Interviewer: How does the starting design, a 63-residue minibinder, sit on its target, the ribonuclease P protein component?

Target sequence: MNSWREARLRKHADYQSVYAASRKQFSASMTYFCRVRPADAPPVLPSAAIPRVGLTAGRVMGKAVERNRIKRRMREAVREHLQLLPGCVDVVLHPRKSVMTMEFTALSREVAEIFAKIAARIEREGVDALRAEQERQLAEPRKPWPGRARKPTPQKQAKP

Starting binder sequence: PPLSKEEQWEQVFNTMLAFFEPFGKAMEEAEAAGDKEAIRRLDREWDEFMDPMLERMEEILSQ

The predicted pose of the binder on its target:
């Protein structure tokens, strides 16, 4: 049985990898992205080969109290349905504002439907074919949003 | 001609992706150095960068 703590997508690099390898997908209340992990990714122990799920909820979702409530509700819904995902996937969920006021049962059902669609696609298409598609997407040229390119601040400056 | 909703969304998404490679490099360097202050700074920059990207993508989807 997969542990929720071990199934959290935590590192920014892992979020980056999911976004770069995937196309957006939509449900009624959220946008989601998924990737099949590369064949050469570090192995997880067989008994701990688990899916990983990340949540992105920015300030557009409301005040800190509201964002924390959304995150808590989302984490519970994800925890209830994590077993629907095969162990080779990483998923990122972007809840929309409607999640703030949804009945939990409806939110939970929507998460289950998302996970079932992901699992069904992997079953239908196969891991190797999806990895190849992801590699092609990484190689495609992209047009950025004009004037919005930005770089992070360099690693810590020399100490004063 | 004006960009379609799909094209507008893709441009925002591509801007987000272009940030990830240099960010990932910067974070790897900070982690390897054990530089906790740089890690905290990069976490803030991630949120500050991501918020307007997410907001714009939602605006486009709600058109």

Designer: The binder has two helices, and the prediction cannot place it reliably on the target. Every structure and outcome here is computed, and none is confirmed by experiment.

Interviewer: What happens with Phe20Met, in the binder's first helix?

Designer: Without a reliable starting pose, Phe20 has no contacts to describe. Predicted binding is greatly improved, and this mutant becomes the baseline. Met20 rests against Tyr15, Gln16 and Tyr19 on a target helix. A flexible side chain may fit that surface where a rigid ring does not.

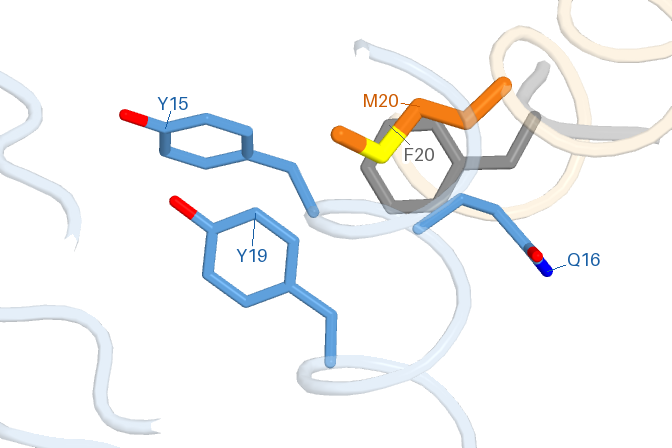
Phe20Met near target Tyr15, Gln16 and Tyr19, with the old side chain gray, the new one orange and target residues blue. The close-ups each come from a single predicted structure, whose polar contacts are dashed; only those that persist from model to model count as bonds in the text.

Interviewer: And the same exchange earlier in that helix, Phe13Met?

Designer: Phe13 touches target Tyr19 and Phe33. The change improves predicted binding and joins Met20 in the baseline. Met13 keeps both partners, but the binder shifts: its Trp9, Met57 and Leu61 reach target Thr31, His94 and Arg96 respectively, while contacts with target Lys24, Trp145 and Arg142 made by binder Glu6, Val12 and Asn14 are lost. The benefit probably comes from this reseating.

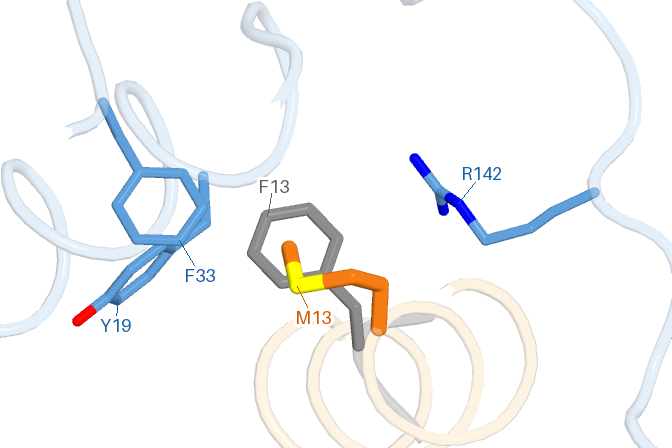
Phe13Met with target Tyr19, Phe33 and Arg142.

Interviewer: What about Trp9Val?

Designer: Trp9, also in the first helix, lies against target Lys24, Thr31 and Phe33. Predicted binding is sharply reduced, and the binder no longer has a dependable placement. Valine is probably too small to cover the patch that the broad indole ring spans.

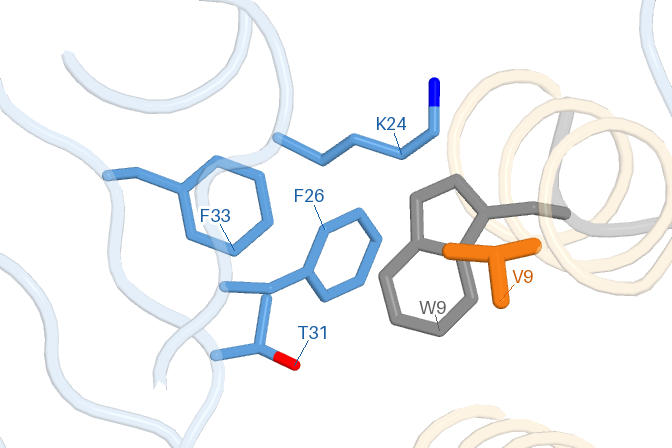
Trp9Val with target Lys24, Phe26, Thr31 and Phe33.

Interviewer: In the second helix, what does Glu45Asp do?

Designer: Glu45 only grazes target Pro154. Predicted binding is essentially unchanged, so the baseline keeps glutamate. The shorter aspartate has no consistent partner, which suggests that the light contact matters little.

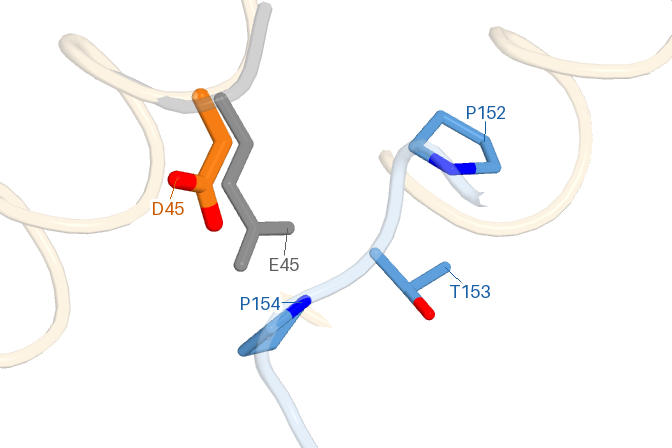
Glu45Asp with target Pro152, Thr153 and Pro154.

Interviewer: How does Met50Arg fare?

Designer: Met50, in the second helix, brushes target Tyr19 and Thr56. This mutant has greatly reduced predicted binding. Arg50 just reaches Thr56, and the pose moves. Binder Trp46 loses target Tyr15, which binder Met20 picks up, and binder Asn14 meets target Arg142. A charge may be unwelcome beside this aromatic patch.

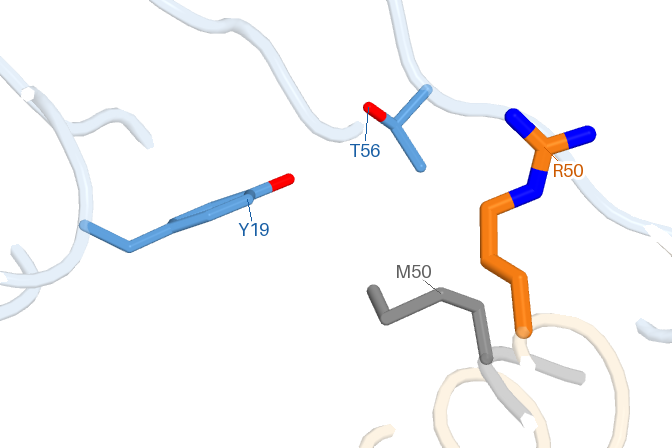
Met50Arg with target Tyr19 and Thr56.

Interviewer: And Ala18Met, in the first helix?

Designer: Ala18 makes no lasting contact with the target. The change leaves predicted binding about the same and is not kept. Met18 skims target Pro144, and binder Glu6 forms a salt bridge with target Lys24. There seems to be room for a longer side chain, but little for it to grip.

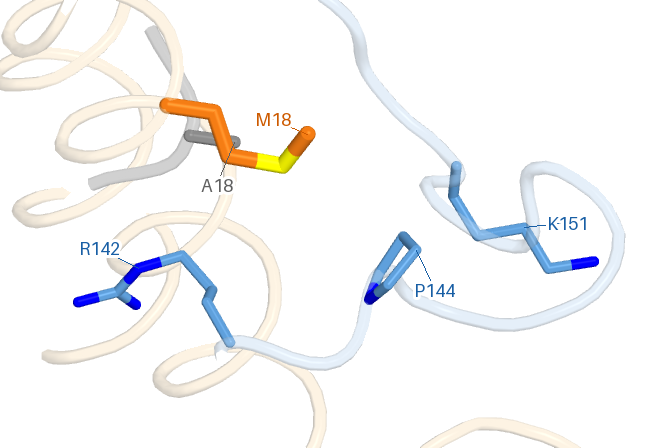
Ala18Met with target Arg142, Pro144 and Lys151.

Interviewer: What comes of Gln11Tyr?

Designer: Gln11, in the first helix, leans on Trp145 in a target loop. Predicted binding is effectively unchanged, and glutamine stays. The pose shifts, yet tyrosine meets the same tryptophan, so pairing two aromatic rings here apparently adds little.

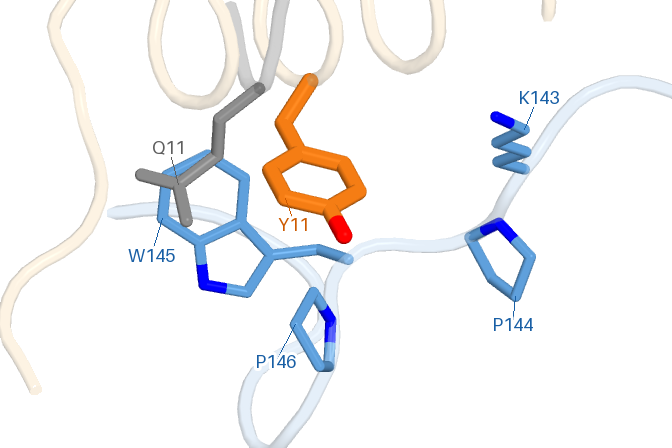
Gln11Tyr with target Lys143, Pro144, Trp145 and Pro146.

Interviewer: What about Phe19Ile, further along that helix?

Designer: Binder Phe19 sits against target Pro152. With isoleucine, predicted binding is much reduced. Ile19 only brushes target Arg150, and binder Phe23 comes away from target His12. Aromatic rings often stack well on proline, so losing this one may loosen the neighbouring part of the interface too.

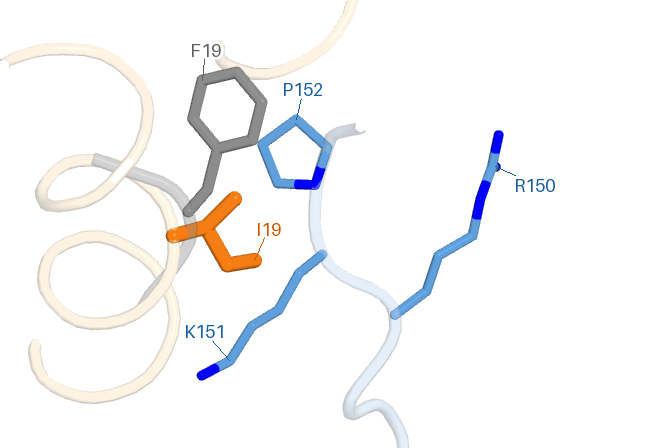
Phe19Ile with target Arg150, Lys151 and Pro152.

Interviewer: Back at position 13, what does Met13Tyr do?

Designer: Met13 nestles against target Tyr19 and Phe33. Predicted binding is strongly reduced, with no trustworthy pose. Methionine does better here than either phenylalanine or tyrosine, suggesting that the site prefers a slim, flexible chain. Tyrosine's hydroxyl may add to the crowding.

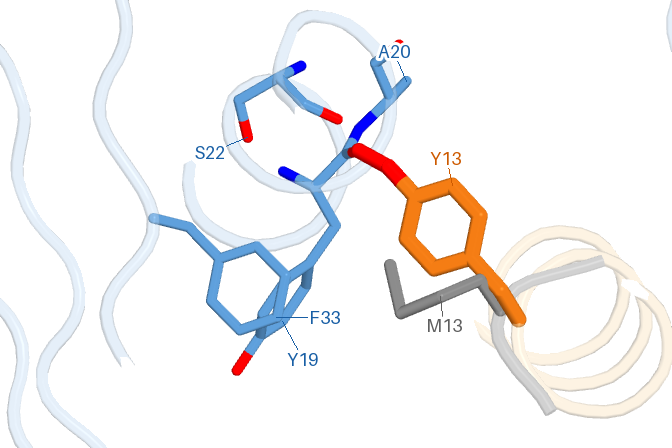
Met13Tyr with target Tyr19, Ala20, Ser22 and Phe33.

Interviewer: And Ala18Pro?

Designer: Ala18 has no regular target partner in the baseline. Predicted binding is greatly reduced, and the binder's placement becomes uncertain. Since methionine is tolerated here, the likely cause lies in the backbone: proline lacks the amide hydrogen needed for a helical hydrogen bond and may kink the first helix.

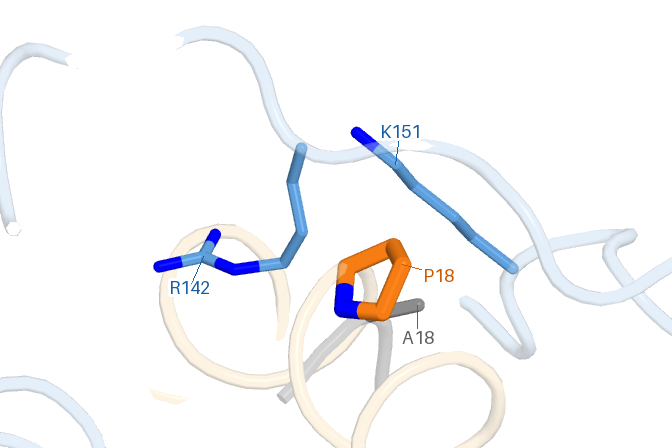
Ala18Pro laid onto the earlier design's pose, with target Arg142 and Lys151.

Interviewer: How does its neighbour respond to Leu17Phe?

Designer: Leu17 contacts target Tyr19, Ala20 and Arg142. There is a large reduction in predicted binding, and no convincing pose emerges. Leucine appears to fill a space between the target's helix and loop that is too tight for a phenyl ring.

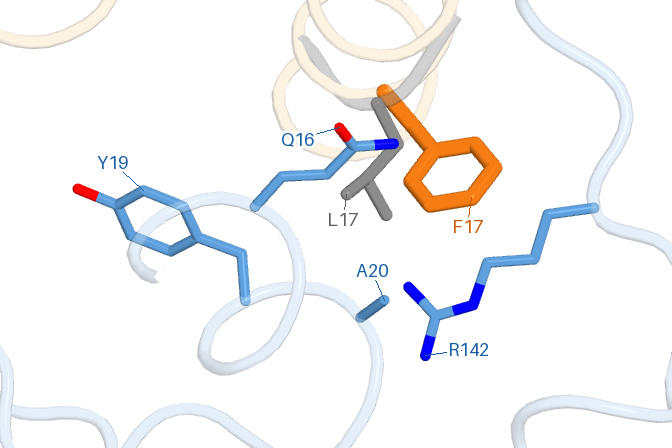
Leu17Phe with target Gln16, Tyr19, Ala20 and Arg142.

Interviewer: What about Leu54Ile, in the second helix?

Designer: Leu54 rests on the target's strand residues Thr56 and His94. Predicted binding is reduced. Ile54 keeps Thr56 but trades His94 for target Gly58. As the pose shifts, binder Glu58 moves from target Val60 to Arg96, which binder Leu61 lets go. Branching closer to the backbone probably alters how this helix lies on the strands.

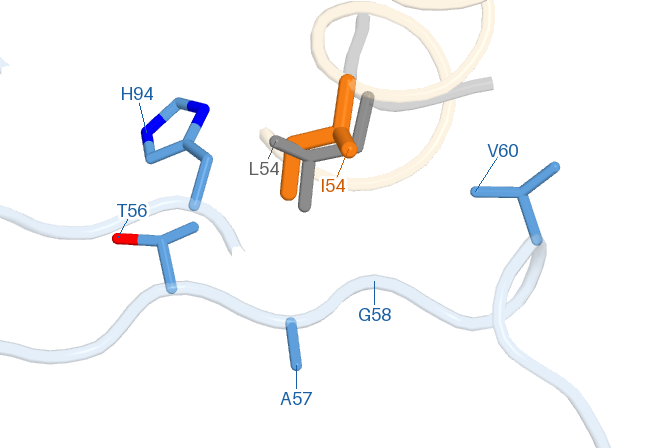
Leu54Ile with target Thr56, Ala57, Gly58, Val60 and His94.

Interviewer: What happens with Gln11Trp?

Designer: Gln11 touches target Trp145, as before. Predicted binding is about unchanged, so the baseline stands. Trp11 keeps that contact and also reaches target Arg150. With glutamine, tyrosine and tryptophan faring alike, this position seems permissive, and an extra contact need not bring a gain.

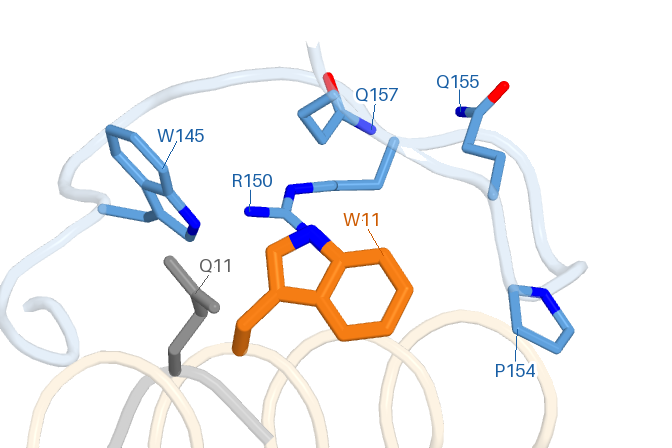
Gln11Trp with target Trp145, Arg150, Pro154, Gln155 and Gln157.

Interviewer: And Met16Leu?

Designer: Met16, in the first helix, presses on target Tyr19. The change reduces predicted binding greatly. Leucine still touches Tyr19, so that contact alone doesn't explain it. The binder does shift, with its Met20 replacing its Trp46 against target Tyr15, perhaps because a branched side chain cannot settle as methionine does.

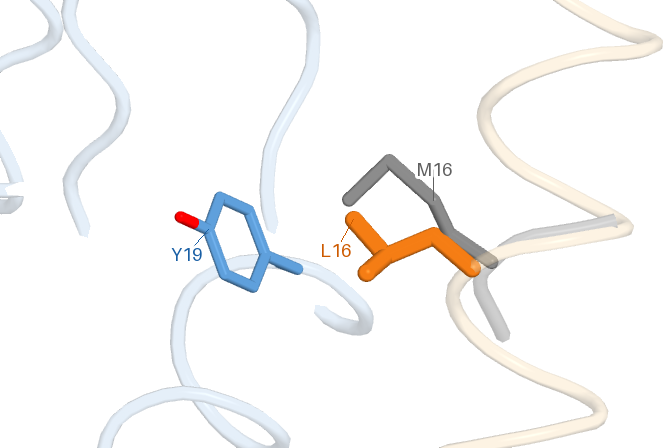
Met16Leu with target Tyr19.

Interviewer: What does Asp51Leu do?

Designer: From the second helix, Asp51 lies against Arg59 in a target loop, forming a salt bridge with its side chain and a hydrogen bond to its backbone. Predicted binding is severely reduced, and the mutant cannot be placed with confidence. Leucine's side chain can make neither polar interaction, which is the likely reason.

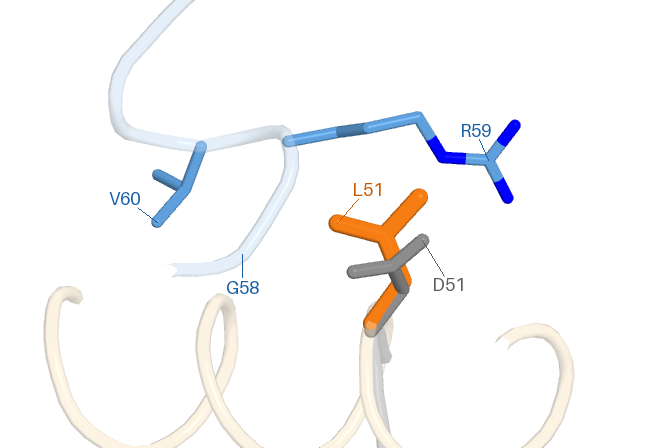
Asp51Leu laid onto the earlier design's pose, with target Gly58, Arg59 and Val60.

Interviewer: How about Trp46Phe, on the same helix?

Designer: Trp46 covers target His12 and Tyr15. Predicted binding is reduced by a wide margin, leaving no reliable pose. Being aromatic is apparently not enough, and the larger indole may be needed to span both residues.

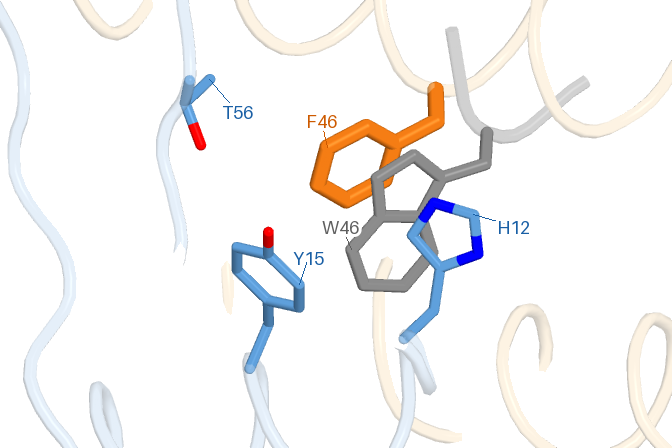
Trp46Phe with target His12, Tyr15 and Thr56.

Interviewer: What comes of Met50Lys?

Designer: Met50 has only its light contacts with target Tyr19 and Thr56. Lysine reduces predicted binding, though less than arginine does. It settles against Thr56, and the pose shifts. Binder Glu6, Leu17 and Met20 gain target Lys24, Gln16 and Tyr15 respectively, while binder Trp46, Glu58 and Leu61 lose target Tyr15, Val60 and Arg96. Both positive replacements part Trp46 from Tyr15, so neutral methionine may help hold that pair together.

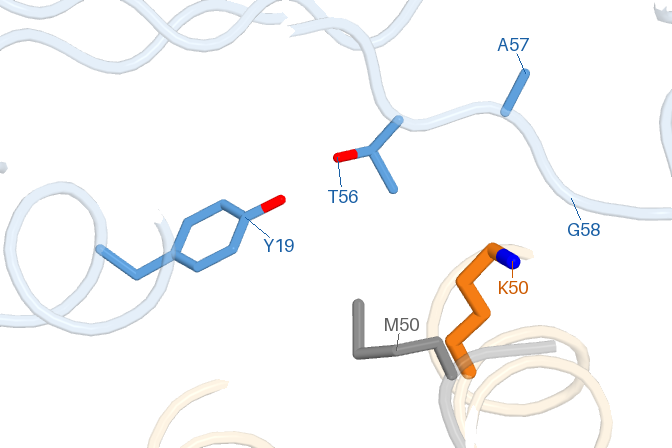
Met50Lys with target Tyr19, Thr56, Ala57 and Gly58.

Interviewer: And Glu48Asp?

Designer: Glu48, in the second helix, has no persistent target contact. Predicted binding stays essentially unchanged, and the change is not carried forward. Aspartate finds no partner either, although binder Glu7 now touches target Trp145. Shortening an acid away from the interface probably disturbs little.

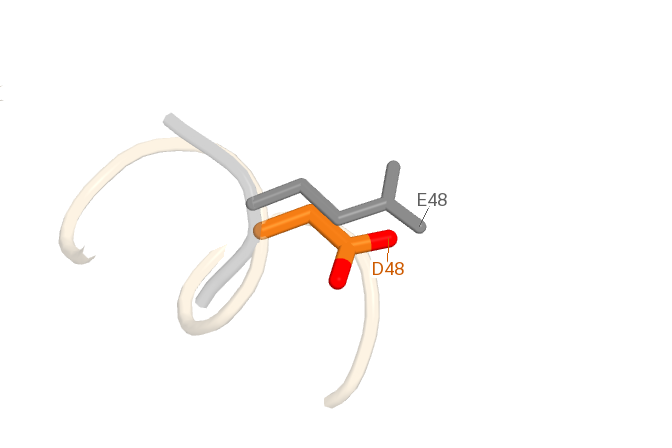
Glu48Asp, with no target residue close enough to be drawn.

Interviewer: What happens with Phe23His?

Designer: Phe23, in the first helix, lies against target His12. Predicted binding is improved, making this mutant the baseline. His23 keeps the same partner, while the pose adjusts so that binder Glu10 forms a salt bridge with target Arg142 and binder Asn14 rests against that arginine. A smaller, more polar ring may suit the site, or the gain may come from those distant contacts.

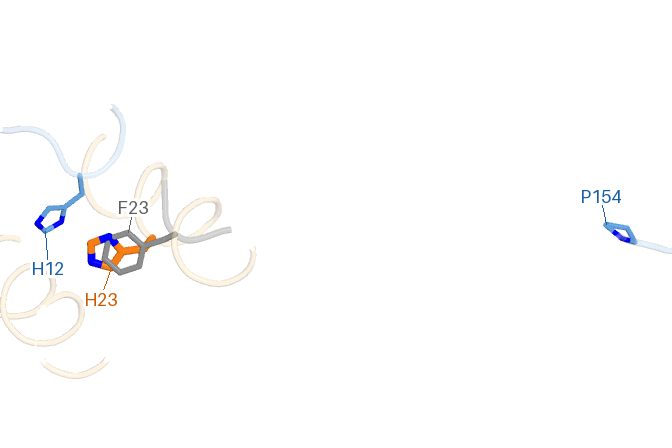
Phe23His with target His12 and Pro154.

Interviewer: Which design comes out best overall?

Designer: The one carrying Phe13Met + Phe20Met + Phe23His. Its predicted binding is greatly improved over the start, and its interface is modelled with confidence.

Final binder sequence: PPLSKEEQWEQVMNTMLAFMEPHGKAMEEAEAAGDKEAIRRLDREWDEFMDPMLERMEEILSQ

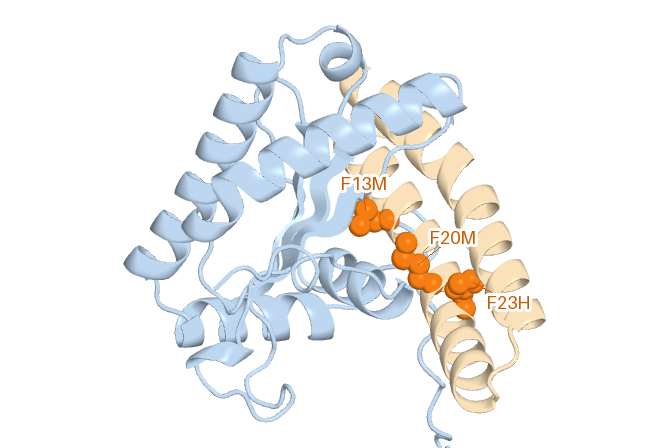
The whole final complex, with the target pale blue, the binder pale orange and side chains that differ from the start as orange spheres.

Interviewer: So what does this target want from a binder?

Designer: The predictions favor flexible, nonpolar side chains around target Tyr19: methionine at binder positions 13, 16 and 20, with leucine at 17. Rings are favored on either side of that cluster, with Trp9 against target Lys24, Thr31 and Phe33, His23 against target His12, and phenylalanine retained at binder position 19.

On the second helix, they favor Trp46 across target His12 and Tyr15, neutral Met50 beside it, acidic Asp51 at target Arg59, and Leu54 on target Thr56. Binder Glu10 and Glu58 form modelled salt bridges with target Arg142 and Arg96, though no mutant tests them directly. Binder positions 11, 45 and 48 seem indifferent to the changes tried.

The predictions argue against aromatic rings at binder positions 13, 17 and 20, smaller replacements for either tryptophan, positive charge at 50, loss of the acid at 51, and proline at 18. Even Met16Leu and Leu54Ile reduce predicted binding, so side-chain shape appears to matter here along with hydrophobicity.